The target is the DUF6968 domain-containing protein from Massilia sp., and the binder is a nanobody numbered sequentially along its chain.

Target sequence: MRTDTPKFIASQSILWLHADGTETMIDARIGEPYQVDTRTWACPAALEGFDGRYPDIFGDGSMQALSLAMRLIATRLGHMLENNAQ
Starting nanobody: QVQLVESGGGLVQAGGSLRLSCAASGLTLESYTAGWFRQAPGKEREFVAAIDVFGETDYADSVKGRFTISRDNSKNTQYLQMNSLKPEDTAVYYCAAKGYSPDLRGLDYDYWGQGTQVTVSS

Computed backbone of the complex, before any changes:
Amino acid sequence: MRTDTPKFIASQSILWLHADGTETMIDARIGEPYQVDTRTWACPAALEGFDGRYPDIFGDGSMQALSLAMRLIATRLGHMLENNAQ
Amino acid sequence: QVQLVESGGGLVQAGGSLRLSCAASGLTLESYTAGWFRQAPGKEREFVAAIDVFGETDYADSVKGRFTISRDNSKNTQYLQMNSLKPEDTAVYYCAAKGYSPDLRGLDYDYWGQGTQVTVSS
């Protein structure tokens, strides 16, 4: 794991209002993609307050790793909203 | 501490069915790639099936159409439904988990269960 890479480069706070009136603050975070071998890149991601820090998301090249990390964040937020609506 | 615990193995006649379970603790399985591998005596461990963090699945050619991988996120458990079993499916079956990567079939999974025996009699 590289220690010279910025931990997170983008974030967004989300206030989750539960049906019982309680509130949860969720921080969605994306880190700087970094190279792990000739073709493979990894992208840090987290949903603090929900799933926490994910294992780094691997992809073919930095753009794919970033795109998949953002897709993971979006997918899990979608699951959270579906569960809460029920 | 992460644990993966398989269950549901046993002896079954050819053409029969079994459902294997893998209960996870110490990680949220829904946010991991989950896989099943198997190893027959004297053979290398081989890929059977995987479900990635997005819910997309992959299967070894030898089991495609007969086996189905799934997850119950409320129980933090993954399943392998095995139908139309053949004697060549006899093996120890292992569940495994890793962070997302493009290759679902490799043995580079980070966490492994202890295995459950499946025996298919002719």

Everything said here about structure or binding is a structure prediction model's plausible guess; none of it was measured.

## Mutant 1: Phe54 and Tyr100

Under tyrosine in place of Phe54 and lysine in place of Tyr100, predicted affinity for the target went down. In the reference, the starting nanobody, Phe54 in CDR2 lay against Leu68, Arg71 and Leu72 on a target helix. Tyr100 in CDR3 touched target Leu68 and paired backbone to backbone with target Phe58. The model found no dependable placement for the mutant. Both substitutions brought polarity towards a greasy leucine, which may have hurt, but the pair can't be separated here. The reference stayed.

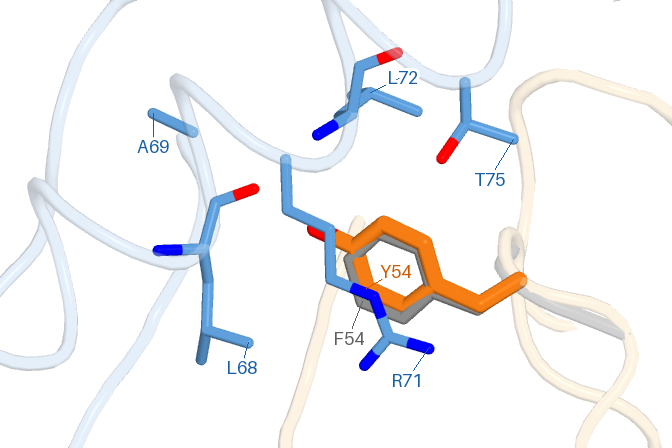
Tyrosine in place of Phe54, with the old side chain in gray, the new one in orange and target residues including Leu68, Arg71 and Leu72 in blue. Each close-up shows one of several predicted models, with close polar atoms joined by dashes; the text goes by what most predictions agree on, which may be fewer bonds.

## Mutant 2: Glu30 and Phe54

Relative to the reference, glutamine in place of Glu30 with aspartate in place of Phe54 was predicted to bind worse. Glu30, in CDR1, had formed a salt bridge with target Arg76 and a hydrogen bond to target His79, while Phe54 covered the helix leucines. Neither set of contacts could be read with confidence in the mutant. Glutamine is neutral and can't keep a salt bridge; aspartate is charged and a poor match for leucines. Either could have contributed, and the reference was kept.

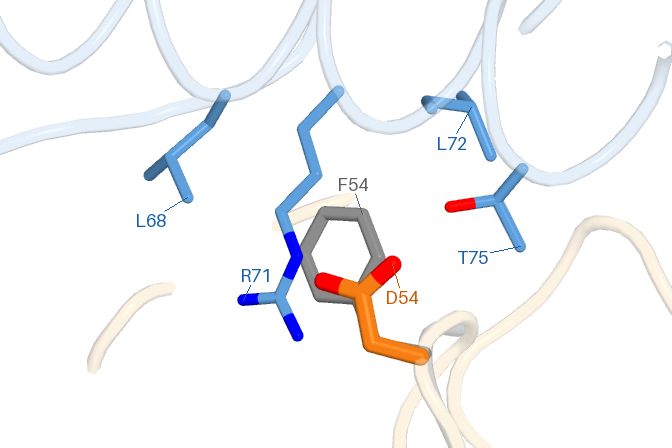
Aspartate in place of Phe54, laid onto the earlier pose near target Leu68, Arg71 and Leu72.

## Mutant 3: Glu30, Tyr32 and Glu56

For lysine in place of Glu30, arginine in place of Tyr32 and aspartate in place of Glu56, the model expected binding to fall. Before the change, Glu30 paired with target Arg76, Tyr32 in CDR1 rested on target Pro55, and Glu56 in CDR2 made a salt bridge with target Arg71. The mutant gave no trustworthy interface. Lysine opposite Arg76 sets positive against positive, a likely problem, though three substitutions at once leave the blame shared. The reference carried on unchanged.

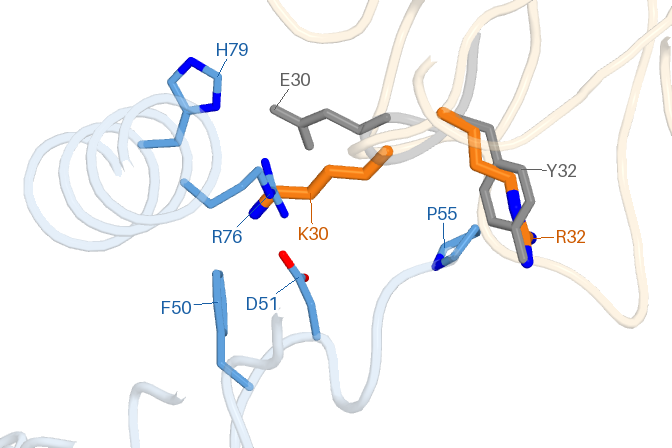
Lysine in place of Glu30 and arginine in place of Tyr32, laid onto the earlier pose near target Pro55, Arg76 and His79.

## Mutant 4: Tyr32 and Phe54

Under leucine in place of Tyr32 and glutamate in place of Phe54, affinity was predicted to drop. Tyr32 had covered target Pro55, and Phe54 had sat over Leu68, Arg71 and Leu72. The model could not settle on a binding arrangement for the mutant. Glutamate might have been expected to welcome Arg71, but its charge also faces two leucines, and that may have cost more. Leucine's loss of the aromatic ring at position 32 could matter too. The reference remained in place.

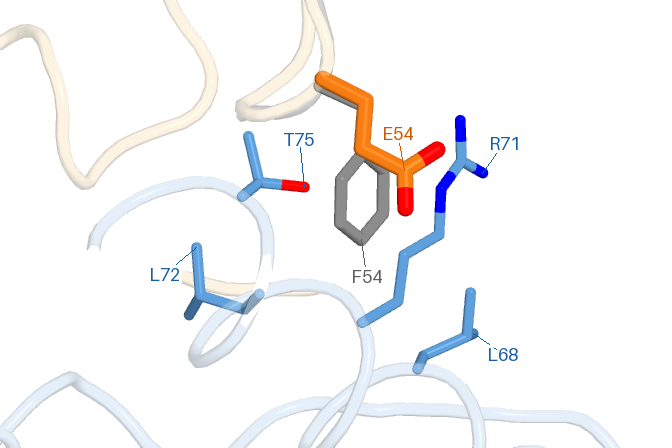
Glutamate in place of Phe54, laid onto the earlier pose near target Leu68, Arg71 and Leu72.

## Mutant 5: Phe54 alone

Relative to the reference, tyrosine in place of Phe54 was predicted to bind worse. This time nothing else changed, so the loss belongs to this substitution. Tyrosine keeps the aromatic ring and adds a hydroxyl, yet the model lost its confident view of the interface. A plausible reason is that the added polar group is unwelcome beside Leu68 and Leu72. The reference still held Phe54.

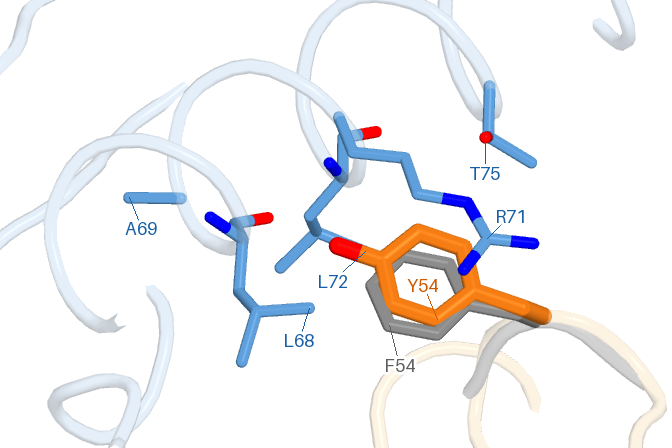
Tyrosine in place of Phe54, laid onto the earlier pose near target Leu68, Arg71 and Leu72.

## Mutant 6: Glu30 and Phe54

For leucine in place of Glu30 and tyrosine in place of Phe54, the model expected weaker binding. The tyrosine had already been predicted to be harmful by itself. Leucine also removed the negative charge that had faced target Arg76, and with it any chance of a salt bridge. No reliable pose emerged, so leucine's own share is unknown. The reference was not replaced.

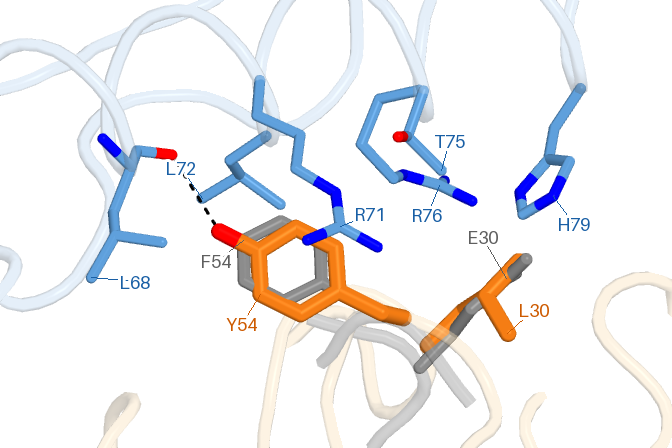
Leucine in place of Glu30 and tyrosine in place of Phe54, near target Leu68, Arg71, Leu72 and Arg76.

## Mutant 7: Ser31

Under threonine in place of Ser31, predicted affinity for the target went up. Ser31, in CDR1, had touched target Tyr54; threonine kept that contact and added one with Asp51. Its extra methyl group offers a little more surface, which may explain the gain. Elsewhere, Phe54 lost its contact with target Leu68, so the improvement was not uniform across the interface. This mutant became the new reference, with Thr31.

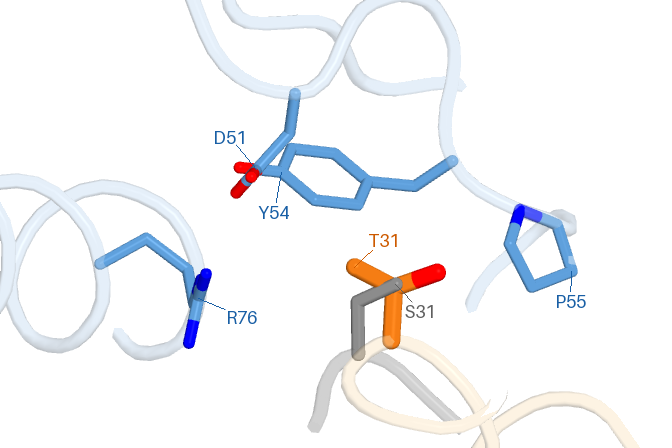
Threonine in place of Ser31, near target Asp51, Tyr54, Pro55 and Arg76.

## Mutant 8: Glu30 and Tyr32

Relative to the new reference, phenylalanine in place of Glu30 with leucine in place of Tyr32 was predicted to bind worse. Glu30 had still been bridging to target Arg76, and Tyr32 still lay on Pro55. In the mutant, neither position had a pose worth trusting. Phenylalanine is large enough to cover Arg76 but carries no charge to balance it, which may be part of the loss. The Thr31 reference stood.

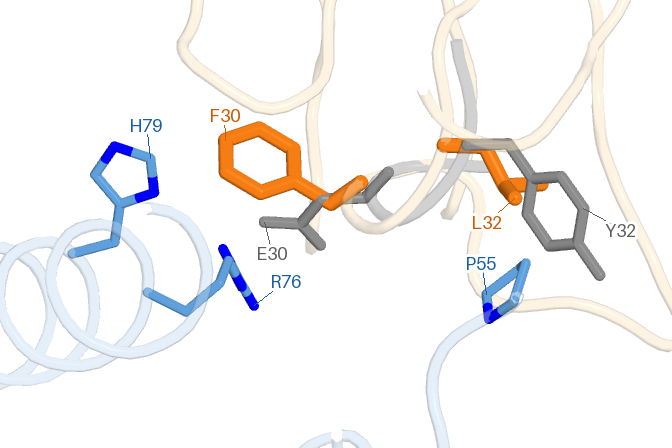
Phenylalanine in place of Glu30 and leucine in place of Tyr32, near target Pro55, Arg76 and His79.

## Mutant 9: Glu30 and Ser101

For aspartate in place of Glu30 and threonine in place of Ser101, the model expected binding to rise. Aspartate kept the salt bridge with target Arg76, though it gave up the broader packing that glutamate had made there. In CDR3, Thr101 still touched target Phe58, as Ser101 had. Phe54 also regained its contact with Leu68. Preserving the negative charge probably helped the mutant tolerate the shorter side chain, but the gain can't be assigned to either substitution. Asp30 and Thr101 both entered the reference.

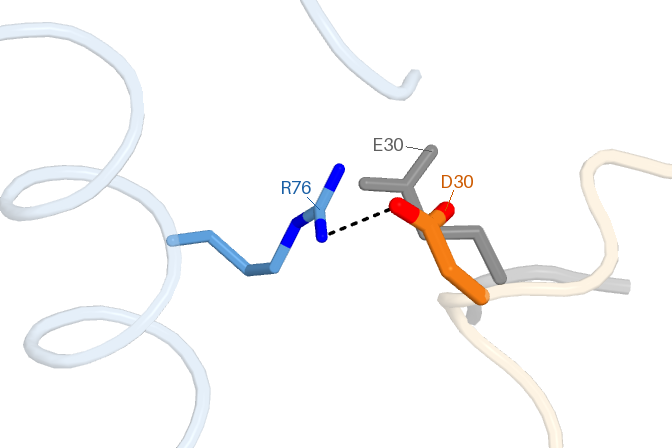
Aspartate in place of Glu30, near target Arg76.

## Mutant 10: Glu56

Under aspartate in place of Glu56, predicted affinity held steady. The salt bridge with target Arg71 was present before and after. Both side chains are negatively charged, so the shorter one apparently serves as well here. With no predicted advantage, the mutant was set aside and the reference kept Glu56.

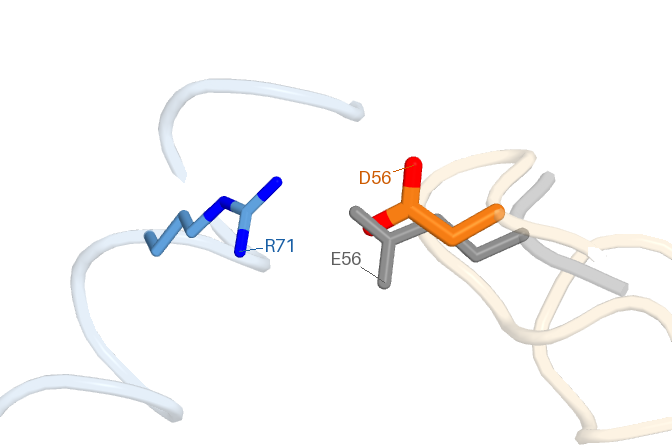
Aspartate in place of Glu56, near target Arg71.

## Mutant 11: Thr31, Ala34 and Gly99

Relative to the reference, phenylalanine in place of Thr31, serine in place of Ala34 and proline in place of Gly99 was predicted to bind far better. Phe31 kept Asp51 and Tyr54 and extended to target Pro55 and Arg76. In CDR3, Gly99 had made only fleeting contact with Pro55 and Asp56, whereas Pro99 sat firmly on Pro55 and Phe58. Position 34, in CDR1, had no steady target contact with either residue. Added nonpolar surface at 31 and 99 is the likeliest explanation, but the three were never separated. All of them joined the reference.

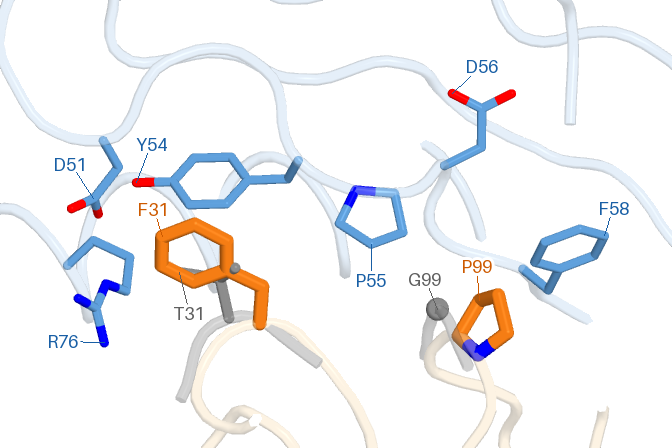
Phenylalanine in place of Thr31 and proline in place of Gly99, near target Asp51, Tyr54, Pro55, Phe58 and Arg76.

## Mutant 12: Phe31, Tyr100 and Pro102

For tryptophan in place of Phe31, arginine in place of Tyr100 and alanine in place of Pro102, the model expected binding to fall sharply. Trp31 lost the contact with target Arg76. Arg100 gave up Ile57, Leu68 and the backbone pairing with Phe58, and Ala102 no longer reached Gly59. Pro99 and Thr101 also came away from Phe58. A charged arginine suits Ile57 and Leu68 poorly, which may account for some of the damage, but the substitutions can't be ranked. The reference was unchanged.

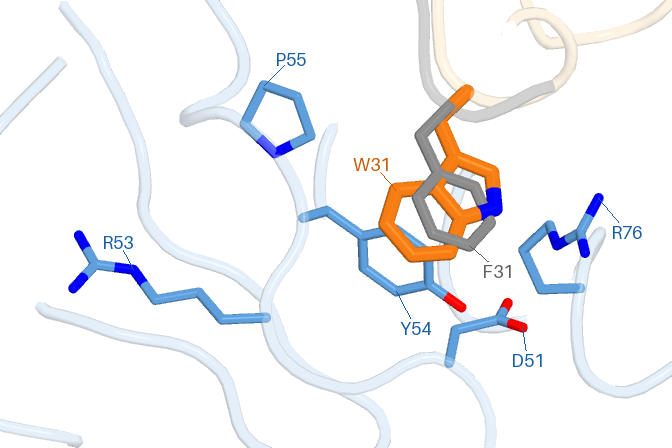
Tryptophan in place of Phe31, near target Asp51, Tyr54, Pro55 and Arg76.

## Mutant 13: Glu56 again

Under aspartate in place of Glu56, now tried on the improved reference, affinity was again predicted to stay level. The salt bridge with target Arg71 survived once more. The negative charge seems to matter more than the side chain's length. Glu56 stayed in the reference.

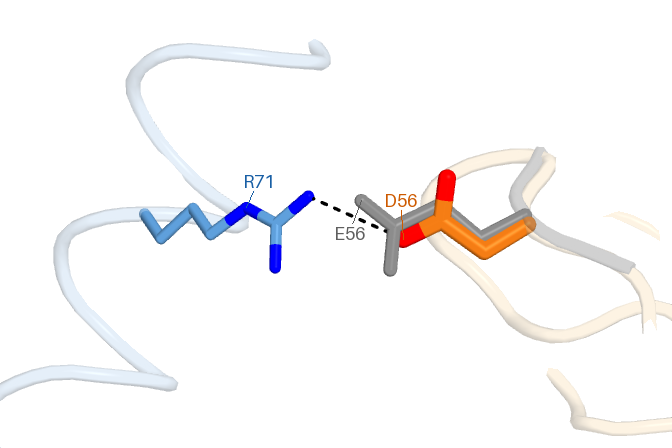
Aspartate in place of Glu56 in the later reference, near target Arg71.

## Mutant 14: Pro99 and Tyr100

Relative to the reference, serine in place of Pro99 with phenylalanine in place of Tyr100 was predicted to bind worse. Ser99 still touched target Phe58 but lost Pro55. Phe100 kept everything listed for Tyr100: Ile57, Leu68 and the backbone pairing with Phe58. The visible loss is therefore at position 99, where small, polar serine offers less nonpolar surface. Some cost from removing the tyrosine hydroxyl can't be excluded. The reference kept both original residues.

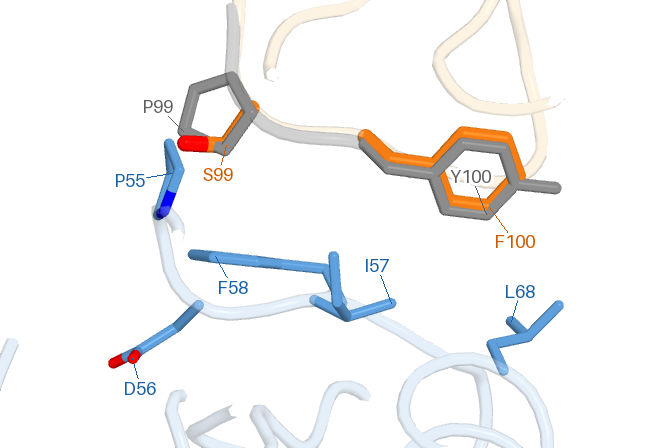
Serine in place of Pro99 and phenylalanine in place of Tyr100, near target Pro55, Ile57, Phe58 and Leu68.

## Mutant 15: Val53

For lysine in place of Val53, the model expected binding to fall steeply. Val53, in CDR2, had rested on target Leu72, and this lone substitution was enough to cost the model its confident interface. Swapping a compact nonpolar side chain for a long, positively charged one beside a leucine is a likely cause. The reference kept Val53.

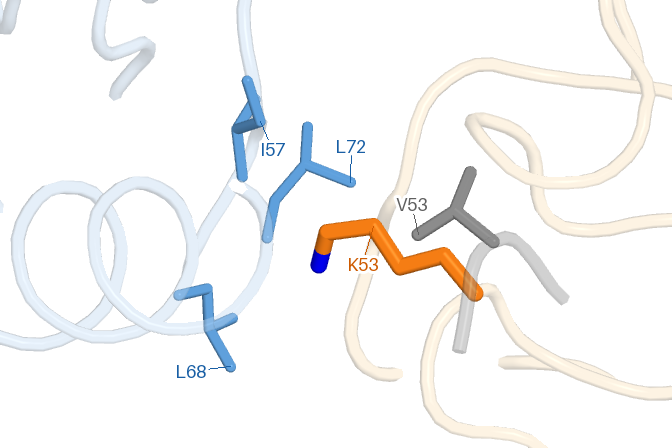
Lysine in place of Val53, near target Ile57, Leu68 and Leu72.

## Mutant 16: Phe31 and Asp58

Under tyrosine in place of Phe31 and alanine in place of Asp58, affinity was predicted to hold steady. Tyr31 kept all of Phe31's contacts and added a hydrogen bond to target Asp51. Asp58, in CDR2, had no steady target contact, and neither did Ala58. The contacts don't explain why the extra hydrogen bond brought no predicted gain. The reference continued with Phe31 and Asp58.

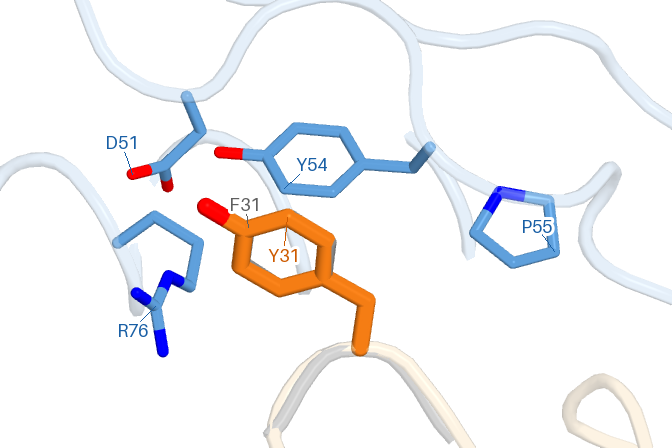
Tyrosine in place of Phe31, near target Asp51, Tyr54, Pro55 and Arg76.

## Mutant 17: Pro99 and Thr101

Relative to the reference, leucine in place of Pro99 with phenylalanine in place of Thr101 was predicted to bind much worse. Both new side chains gained contacts: Leu99 reached target Met1, and Phe101 reached Thr40 and Gly59. Meanwhile, Tyr100 lost Ile57 and Pro102 lost Gly59. The larger side chains may have disturbed their neighbors, so new contacts did not make up for old ones. The reference was retained.

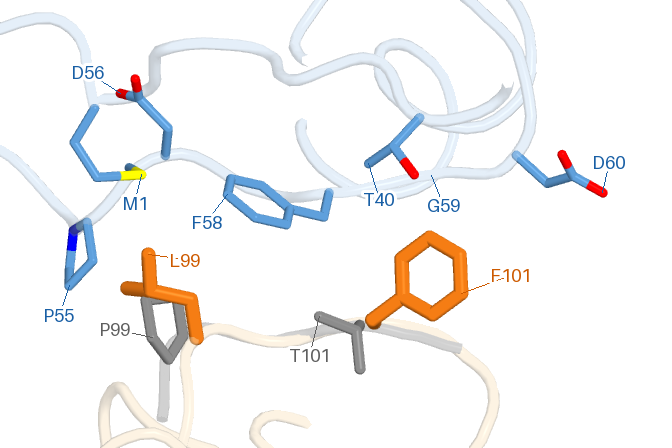
Leucine in place of Pro99 and phenylalanine in place of Thr101, near target Met1, Thr40, Pro55, Phe58 and Gly59.

## The final design

The best design was the mutant that brought in Phe31, Ser34 and Pro99, on top of the earlier Asp30 and Thr101. It was predicted to bind far better than the starting nanobody, with a confident modelled interface.

Final nanobody: QVQLVESGGGLVQAGGSLRLSCAASGLTLDFYTSGWFRQAPGKEREFVAAIDVFGETDYADSVKGRFTISRDNSKNTQYLQMNSLKPEDTAVYYCAAKPYTPDLRGLDYDYWGQGTQVTVSS

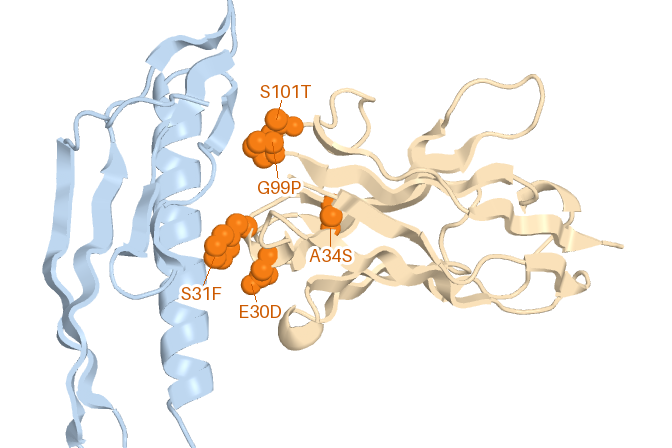
The whole final complex, with the target in pale blue, the binder in pale orange and the side chains that differ from the start as orange spheres.

## What this target wants from a binder

The predictions favor a nonpolar CDR2 patch against the target helix. Phenylalanine at 54 covers Leu68, Arg71 and Leu72; tyrosine alone was predicted to hurt, and the acidic replacements appeared only in weaker mutants. Val53 should stay nonpolar, since lysine alone was predicted to be very costly.

Around that patch, the target's arginines favor acids. Aspartate and glutamate looked interchangeable at 56, facing Arg71. At 30, facing Arg76, both acids appeared in good designs, while neutral or positive replacements appeared only in losing combinations.

Position 31 favors more surface than serine: threonine helped alone, and phenylalanine came with a large gain. Tyrosine looked equivalent, while tryptophan's effect is unclear. Tyr32 is best kept on Pro55, though its replacements were never tested alone.

In CDR3, compact proline at 99 suits Pro55 and Phe58, and small threonine at 101 is a sound choice. Tyr100 and Pro102 are worth keeping, with evidence only from combinations. Avoid charge beside the leucines, and be wary of bulk at 99 and 101 that gains contacts at its neighbors' expense.